Q: What is the target, and where is its site?

A: It is a MarR family transcriptional regulator from Streptomyces. The site spans helices and adjoining loops, with hydrophobic side chains bordered by charged ones. Every structure and binding outcome here is computed, not measured.

Q: The target sequence is: MAPSDDFTVNPALLAHQVDRLGQLLSSATAAAAARVGLTRAEADILRALLRAQDQRLRPTSLAATCGLSSGGTSNIIQRLARSGFVNREANTRDGRSNWVHLTPEGAELTRLVAETVTECHARLLARLPCGTAAHLLQALNTTLAHIDEAGEPTTAGRGN

The starting minibinder, 86 residues long, is: MVKLTFYYFESPSGNRRRATLAYRKDSEGKPVSARLFFQREDGRLLSSKKVDASPDNPEEVVAELASEVYGLDLEDFEIVEEEELS

Predicted starting complex, target first:
Amino acid sequence: MAPSDDFTVNPALLAHQVDRLGQLLSSATAAAAARVGLTRAEADILRALLRAQDQRLRPTSLAATCGLSSGGTSNIIQRLARSGFVNREANTRDGRSNWVHLTPEGAELTRLVAETVTECHARLLARLPCGTAAHLLQALNTTLAHIDEAGEPTTAGRGN
Amino acid sequence: MVKLTFYYFESPSGNRRRATLAYRKDSEGKPVSARLFFQREDGRLLSSKKVDASPDNPEEVVAELASEVYGLDLEDFEIVEEEELS
């Protein structure tokens, strides 16, 4: 338990340490994907599709979810389609021309990748002292619940 | 659960290639699906093929498919490491 009396949290240091941990976890994800020859971005797109309802998303949603440009997203979708892991629903008459679906082979691949990512993250976190990962998760859950539910002051003026 | 086996190949001209054979296993450790990933020396995916989840001789299957995919008579291949993920 952190000291309650004399501890002053430097907001910049806190943000830096969270970012550093995120970078370490991201590097582990990239390493897991690389084992089967996929880039981080390709793995992210596949995993986003696996989690989505009916295993499909529009390219704009994929770009937003994965933090990618529209052109980068389109290029990745094209490569994954050539490899047989996704299908695009171009030319539908019902206005759904932009859906991207996992194929059965794509879903199989993505389950493999997700399991590999989880194991790589587990190995990284297993280096922590007993209980540390659980305490960190609890603190992060509390933090996100208060920050996300309090709204987004810097984005409140974007409209919508 | 996932098991990965890494293979390295060298052509007579000195070109190097990699492959990764990946198994997904059920809770009892039985392979339920397998896929062979053909990669550049730097590891980037070139193509992949679904393979039998329980082949009798996996190294022979890997060598045959690698020869077919790369269009080469492979002189050597070696297992650098095996990795079993839970």
């Amino acid at each position: 338990m952190a000291p309650s009396d004399d501890f002053t949290v430097n907001p910049a240091l806190l943000a830096h340490q969270v970012d550093r941990l995120g970078q370490l976890l991201s590097s582990a994800t990239a390493a897991a994907a690389a084992r089967v020859g996929l880039t981080r971005a390709e793995a992210d797109i596949l995993r986003a599709l696996l989690r989505a309802q009916d295993q499909r998303l529009r390219p704009t949603s994929l770009a937003a979810t994965c933090g990618l440009s529209s052109g980068g997203t389109s290029n990745i979708i094209q490569r994954l389609a050539r490899s047989g892991f996704v299908n695009r629903e171009a030319n539908t008459r019902d206005g759904r021309s932009n859906w991207v679906h996992l194929t059965p082979e794509g879903a199989e691949l993505t389950r493999l990748v997700a399991e590999t990512v989880t194991e790589c993250h587990a190995r990284l976190l297993a280096r922590l002292p007993c209980g540390t990962a659980a305490h960190l998760l609890q603190a992060l859950n509390t933090t996100l619940a208060h920050i996300d539910e309090a709204g987004e002051p810097t984005t409140a003026g974007r409209g919508n | 659960m996932v098991k990965l086996t890494f293979y390295y190949f060298e052509s007579p001209s000195g070109n190097r290639r990699r492959a990764t054979l990946a198994y997904r296993k059920d809770s009892e450790g039985k392979p339920v699906s397998a896929r062979l990933f053909f990669q550049r020396e730097d590891g980037r995916l070139l193509s992949s093929k679904k393979v039998d989840a329980s082949p009798d001789n996996p190294e022979e299957v890997v060598a045959e498919l690698a020869s077919e995919v790369y269009g080469l008579d492979l002189e050597d291949f070696e297992i650098v490491e095996e990795e079993e993920l839970s």

What do the binder substitutions L4G, A22M and E83Q do?

A: They are predicted to diminish binding sharply, leaving no reliable pose. Originally, Leu4 lies against target Arg35, Ala22 against target Leu112, and Glu83 pairs with target Arg35 and Arg123. Lost packing, crowding or lost charge could each contribute.

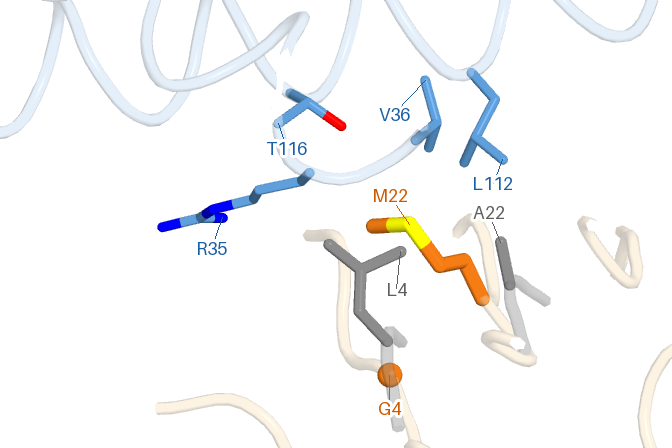
A22M and L4G near target Arg35 and Leu112, with old side chains gray, new ones orange and target residues blue. In every panel, a dashed line is a polar contact in that particular model; the discussion ignores those that don't recur across predictions.

Q: What about M1H with F37M?

A: Predicted binding is greatly diminished, and the pose becomes uncertain. Met1 only grazes the target, whereas Phe37 covers target Val36, Leu109 and Leu112. Flexible methionine may fill that patch less well than a ring.

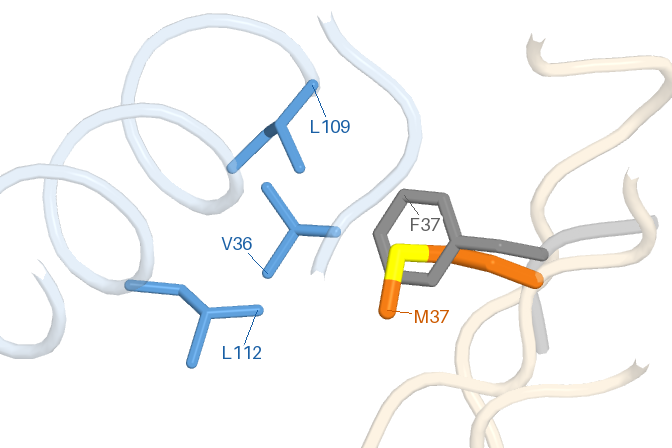
F37M beside target Val36, Leu109 and Leu112.

Q: And Y23T, E84R and L85K?

A: This variant is predicted to diminish binding severely, with no dependable placement. Tyr23 has no lasting target contact, Glu84's backbone hydrogen-bonds to target Arg123, and Leu85 rests on target Thr116 and Glu119. New positive charges might repel Arg123.

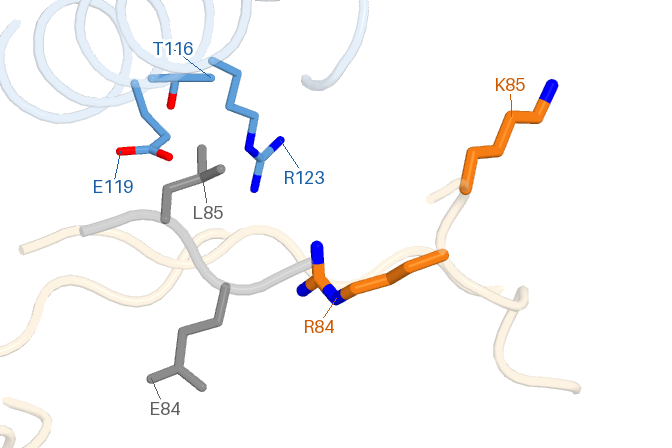
L85K and E84R, overlaid on the earlier pose, near target Thr116, Glu119 and Arg123.

Q: How do R24Q, F37M and E84G fare?

A: They too are predicted to diminish binding greatly, and no clear pose emerges. Arg24 lies along target Arg111 and Leu112 and forms a salt bridge with Glu115, which glutamine cannot do. The variant also removes Phe37's ring and may loosen the backbone at 84.

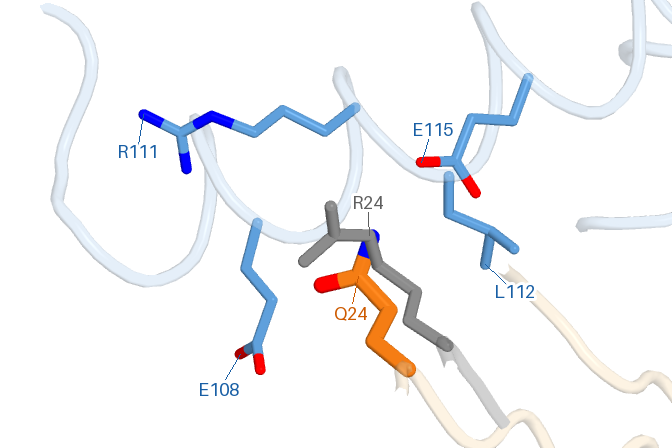
R24Q near target Arg111, Leu112 and Glu115.

Q: What happens with R24M and L45R?

A: Binding is predicted to diminish steeply, without a settled pose. Methionine lacks Arg24's charge. Loop residue Leu45 nestles against target Gly37, with a hydrogen bond between their backbones, and arginine may suit that close approach poorly.

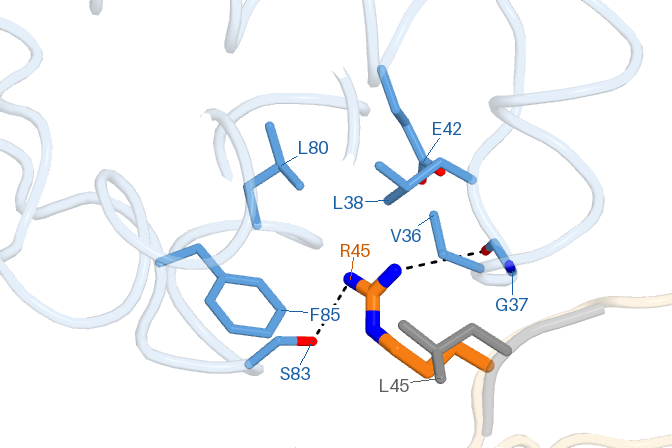
L45R near target Gly37, Leu38 and Phe85.

Q: And R24E with L45S?

A: The pair is predicted to diminish binding heavily, again with no trustworthy pose. Glutamate would face target Glu115 with like charge, while serine offers Gly37 less surface than leucine.

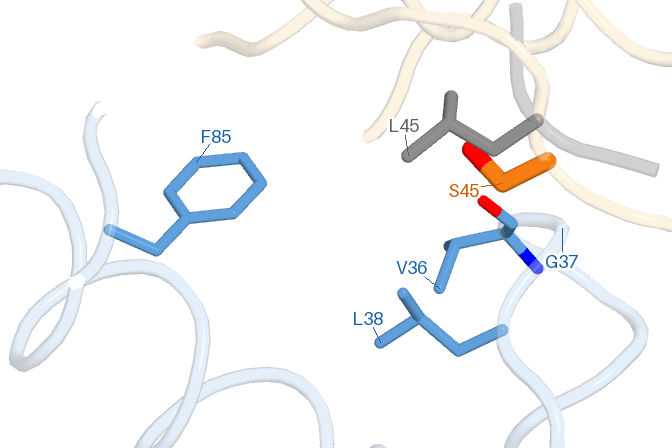
L45S, overlaid on the earlier pose, near target Gly37 and Phe85.

Q: What of A22F, F37W and R44W?

A: Predicted binding diminishes drastically, and placement is unresolved. Larger rings at 22 and 37 may crowd target Leu112. Loop residue Arg44 sits near the like-charged target Arg79, but also hydrogen-bonds to Gly37's backbone and pairs with Glu42, a pairing tryptophan cannot make.

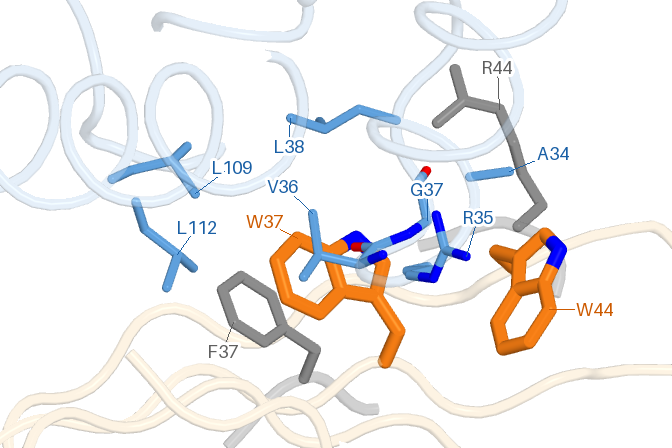
R44W and F37W, overlaid on the earlier pose, near target Val36, Gly37 and Leu112.

Q: How about L4F with L21F?

A: These are predicted to boost binding, and the variant becomes the working design. Where Leu4 meets only target Arg35, Phe4 also reaches Leu112 and Thr116, plausibly covering more nonpolar surface. Position 21 makes no sustained target contact either way, though it could contribute through the fold.

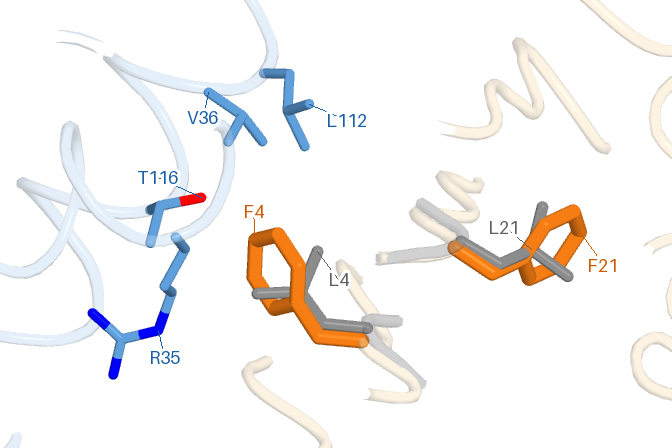
L4F and L21F, with target Arg35, Leu112 and Thr116.

Q: What do R35L, D76S and S86G do to that design?

A: They are predicted to diminish binding markedly. Binder Arg35, now paired with target Glu108, gives way to a leucine touching Glu108 and Leu112. Binder Thr20 loses its hydrogen bond to target Arg35's backbone. New hydrogen bonds, from Gly86 to target Glu119 and Arg18 to target Ala34, apparently do not compensate. Position 76 stays off the interface.

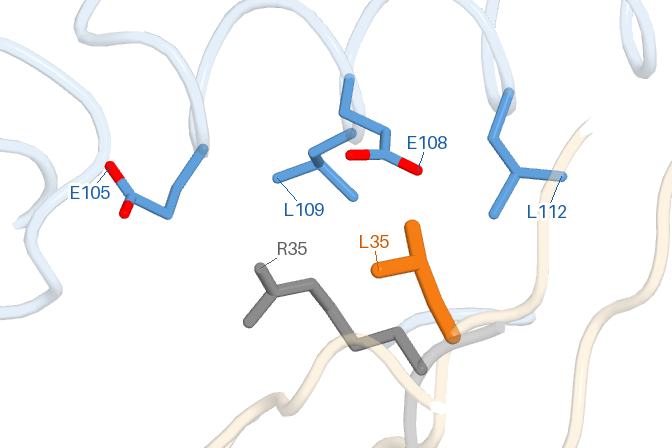
R35L beside target Glu108 and Leu112.

Q: And F4L with E83D?

A: Here binding is predicted to diminish. Leu4 keeps target Arg35 but gives up Leu112 and Thr116, consistent with the ring being useful. Asp83 retains the salt bridge to target Arg35, although neighboring Leu85 loses contact with target Arg123.

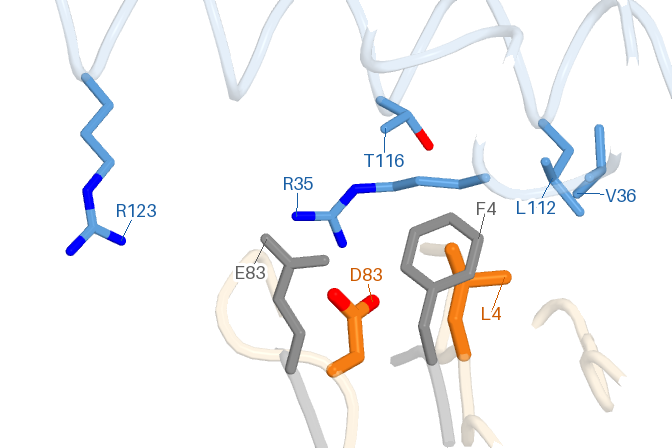
F4L and E83D near target Arg35, Leu112, Thr116 and Arg123.

Q: What about R24K, F37E and E83R?

A: The combination is predicted to diminish binding profoundly, leaving no credible pose. Lysine keeps Arg24's charge, but Glu37 would put a charge on the hydrophobic patch, and Arg83 would confront target Arg35 instead of pairing with it.

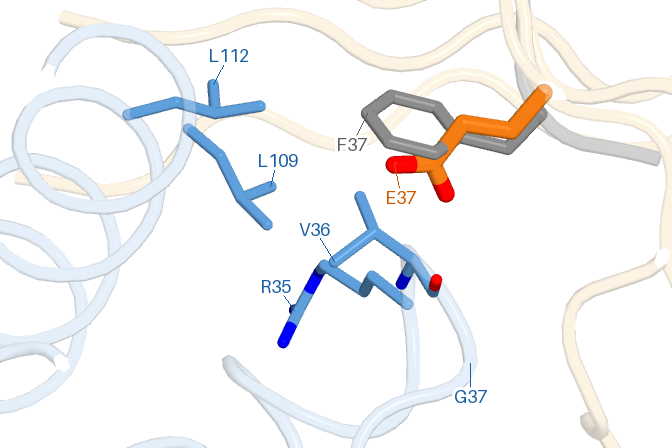
F37E, overlaid on the earlier pose, near target Val36, Leu109 and Leu112.

Q: How do R35W, Q39M and S86G fare?

A: Together they are predicted to boost binding, making this the working design. Binder Trp35 trades the Glu108 salt bridge for packing across target Phe85, Glu105, Glu108, Leu109 and Leu112. Arg24 now pairs with Glu108 instead, though Phe4 loses Leu112. Met39 touches target Gly37 as glutamine does, and position 86 still just brushes Glu119. The broad indole is a likely contributor, but is never tested alone.

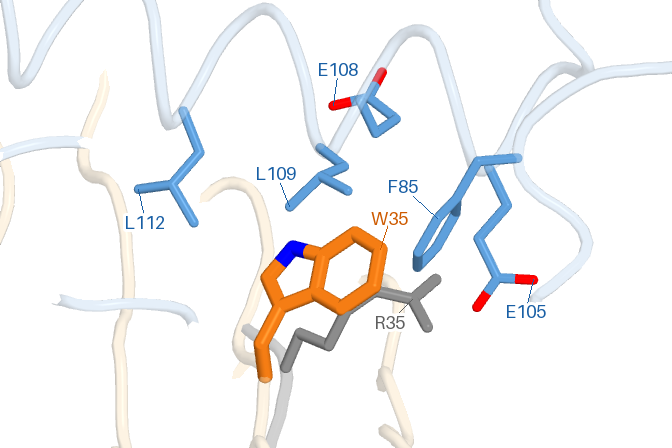
R35W against target Phe85, Glu105, Glu108, Leu109 and Leu112.

Q: What follows from F4L, R24K and E84D?

A: Although conservative, they are predicted to diminish binding greatly, with no firm pose. Leucine may miss target Thr116, and lysine may not span target Glu108 and Glu115 as arginine does. Position 84 binds through its backbone, so aspartate's role is unclear.

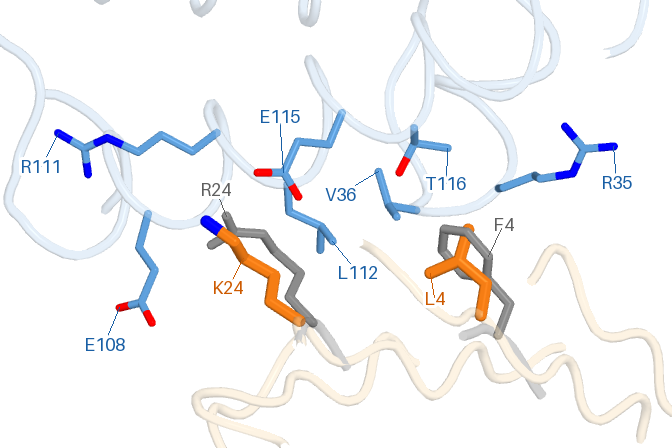
R24K and F4L near target Arg35, Glu108, Glu115 and Thr116.

Q: And S54N, D56E and V62A?

A: Predicted binding is strongly diminished. None of these loop and helix positions holds the target before or after, so direct contacts do not explain it. Elsewhere, Trp35 loses target Phe85, Arg24 loses Glu108 and Ala22 loses Leu112, while Met39 gains Val36, suggesting an indirect shift.

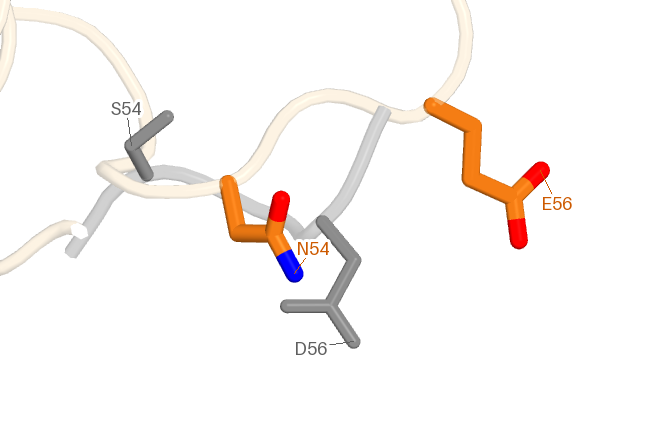
S54N and D56E, with no target residue close enough to draw.

Q: What about F9L with T20N?

A: This pair is predicted to diminish binding substantially. Asn20 keeps the hydrogen bond to target Arg35's backbone but loses threonine's packing there. Position 9 stays off the interface and might affect the fold. Trp35 again loses target Phe85, and Lys50 replaces Arg24 as target Glu108's partner.

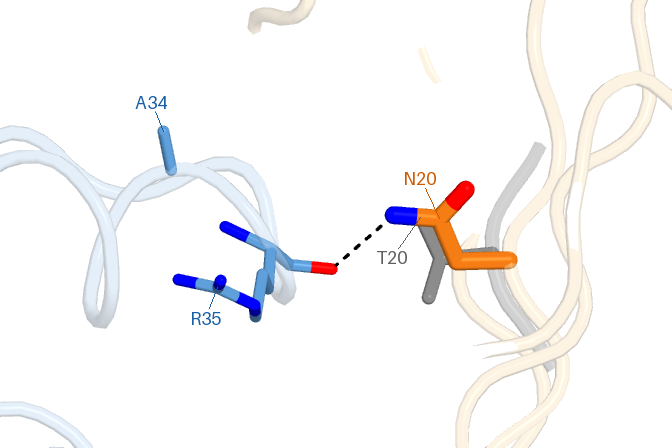
T20N beside target Ala34 and Arg35.

Q: Which design is best overall?

A: The one carrying L4F, L21F, R35W, Q39M and S86G. It has a confidently modelled interface and is predicted to bind far better than the start.

Its sequence is: MVKFTFYYFESPSGNRRRATFAYRKDSEGKPVSAWLFFMREDGRLLSSKKVDASPDNPEEVVAELASEVYGLDLEDFEIVEEEELG

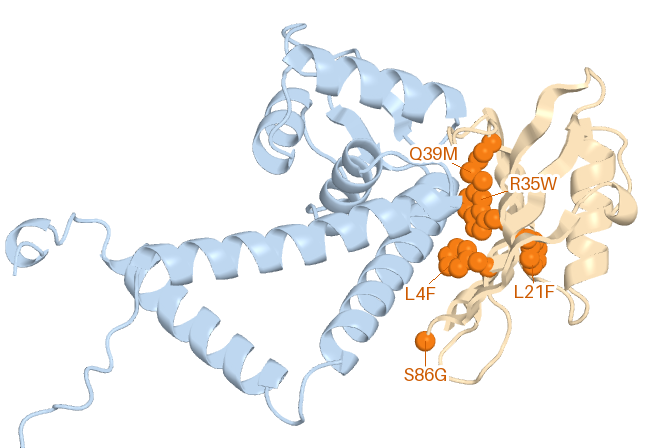
The final complex, target pale blue and binder pale orange, with side chains that differ from the start as orange spheres.

Q: What does this target want from a binder?

A: The predictions favor aromatic cover: binder Trp35 and Phe37 over target Leu109 and Leu112, and Phe4 against target Arg35 and Thr116. Around these, they favor a small residue at 22, arginine at 24 for target Glu108 and Glu115, and glutamate at 83 for target Arg35 and Arg123. Binder Thr20 and Leu45 combine packing with hydrogen bonds to the target backbone, while Leu85 rests against target Glu119 and Arg123.

They disfavor charge on the hydrophobic patch, like charges facing each other, bulk at 22 and replacing Arg24 or Phe37. Even positions away from the interface may matter. Because the substitutions come in groups, these individual preferences remain inferences.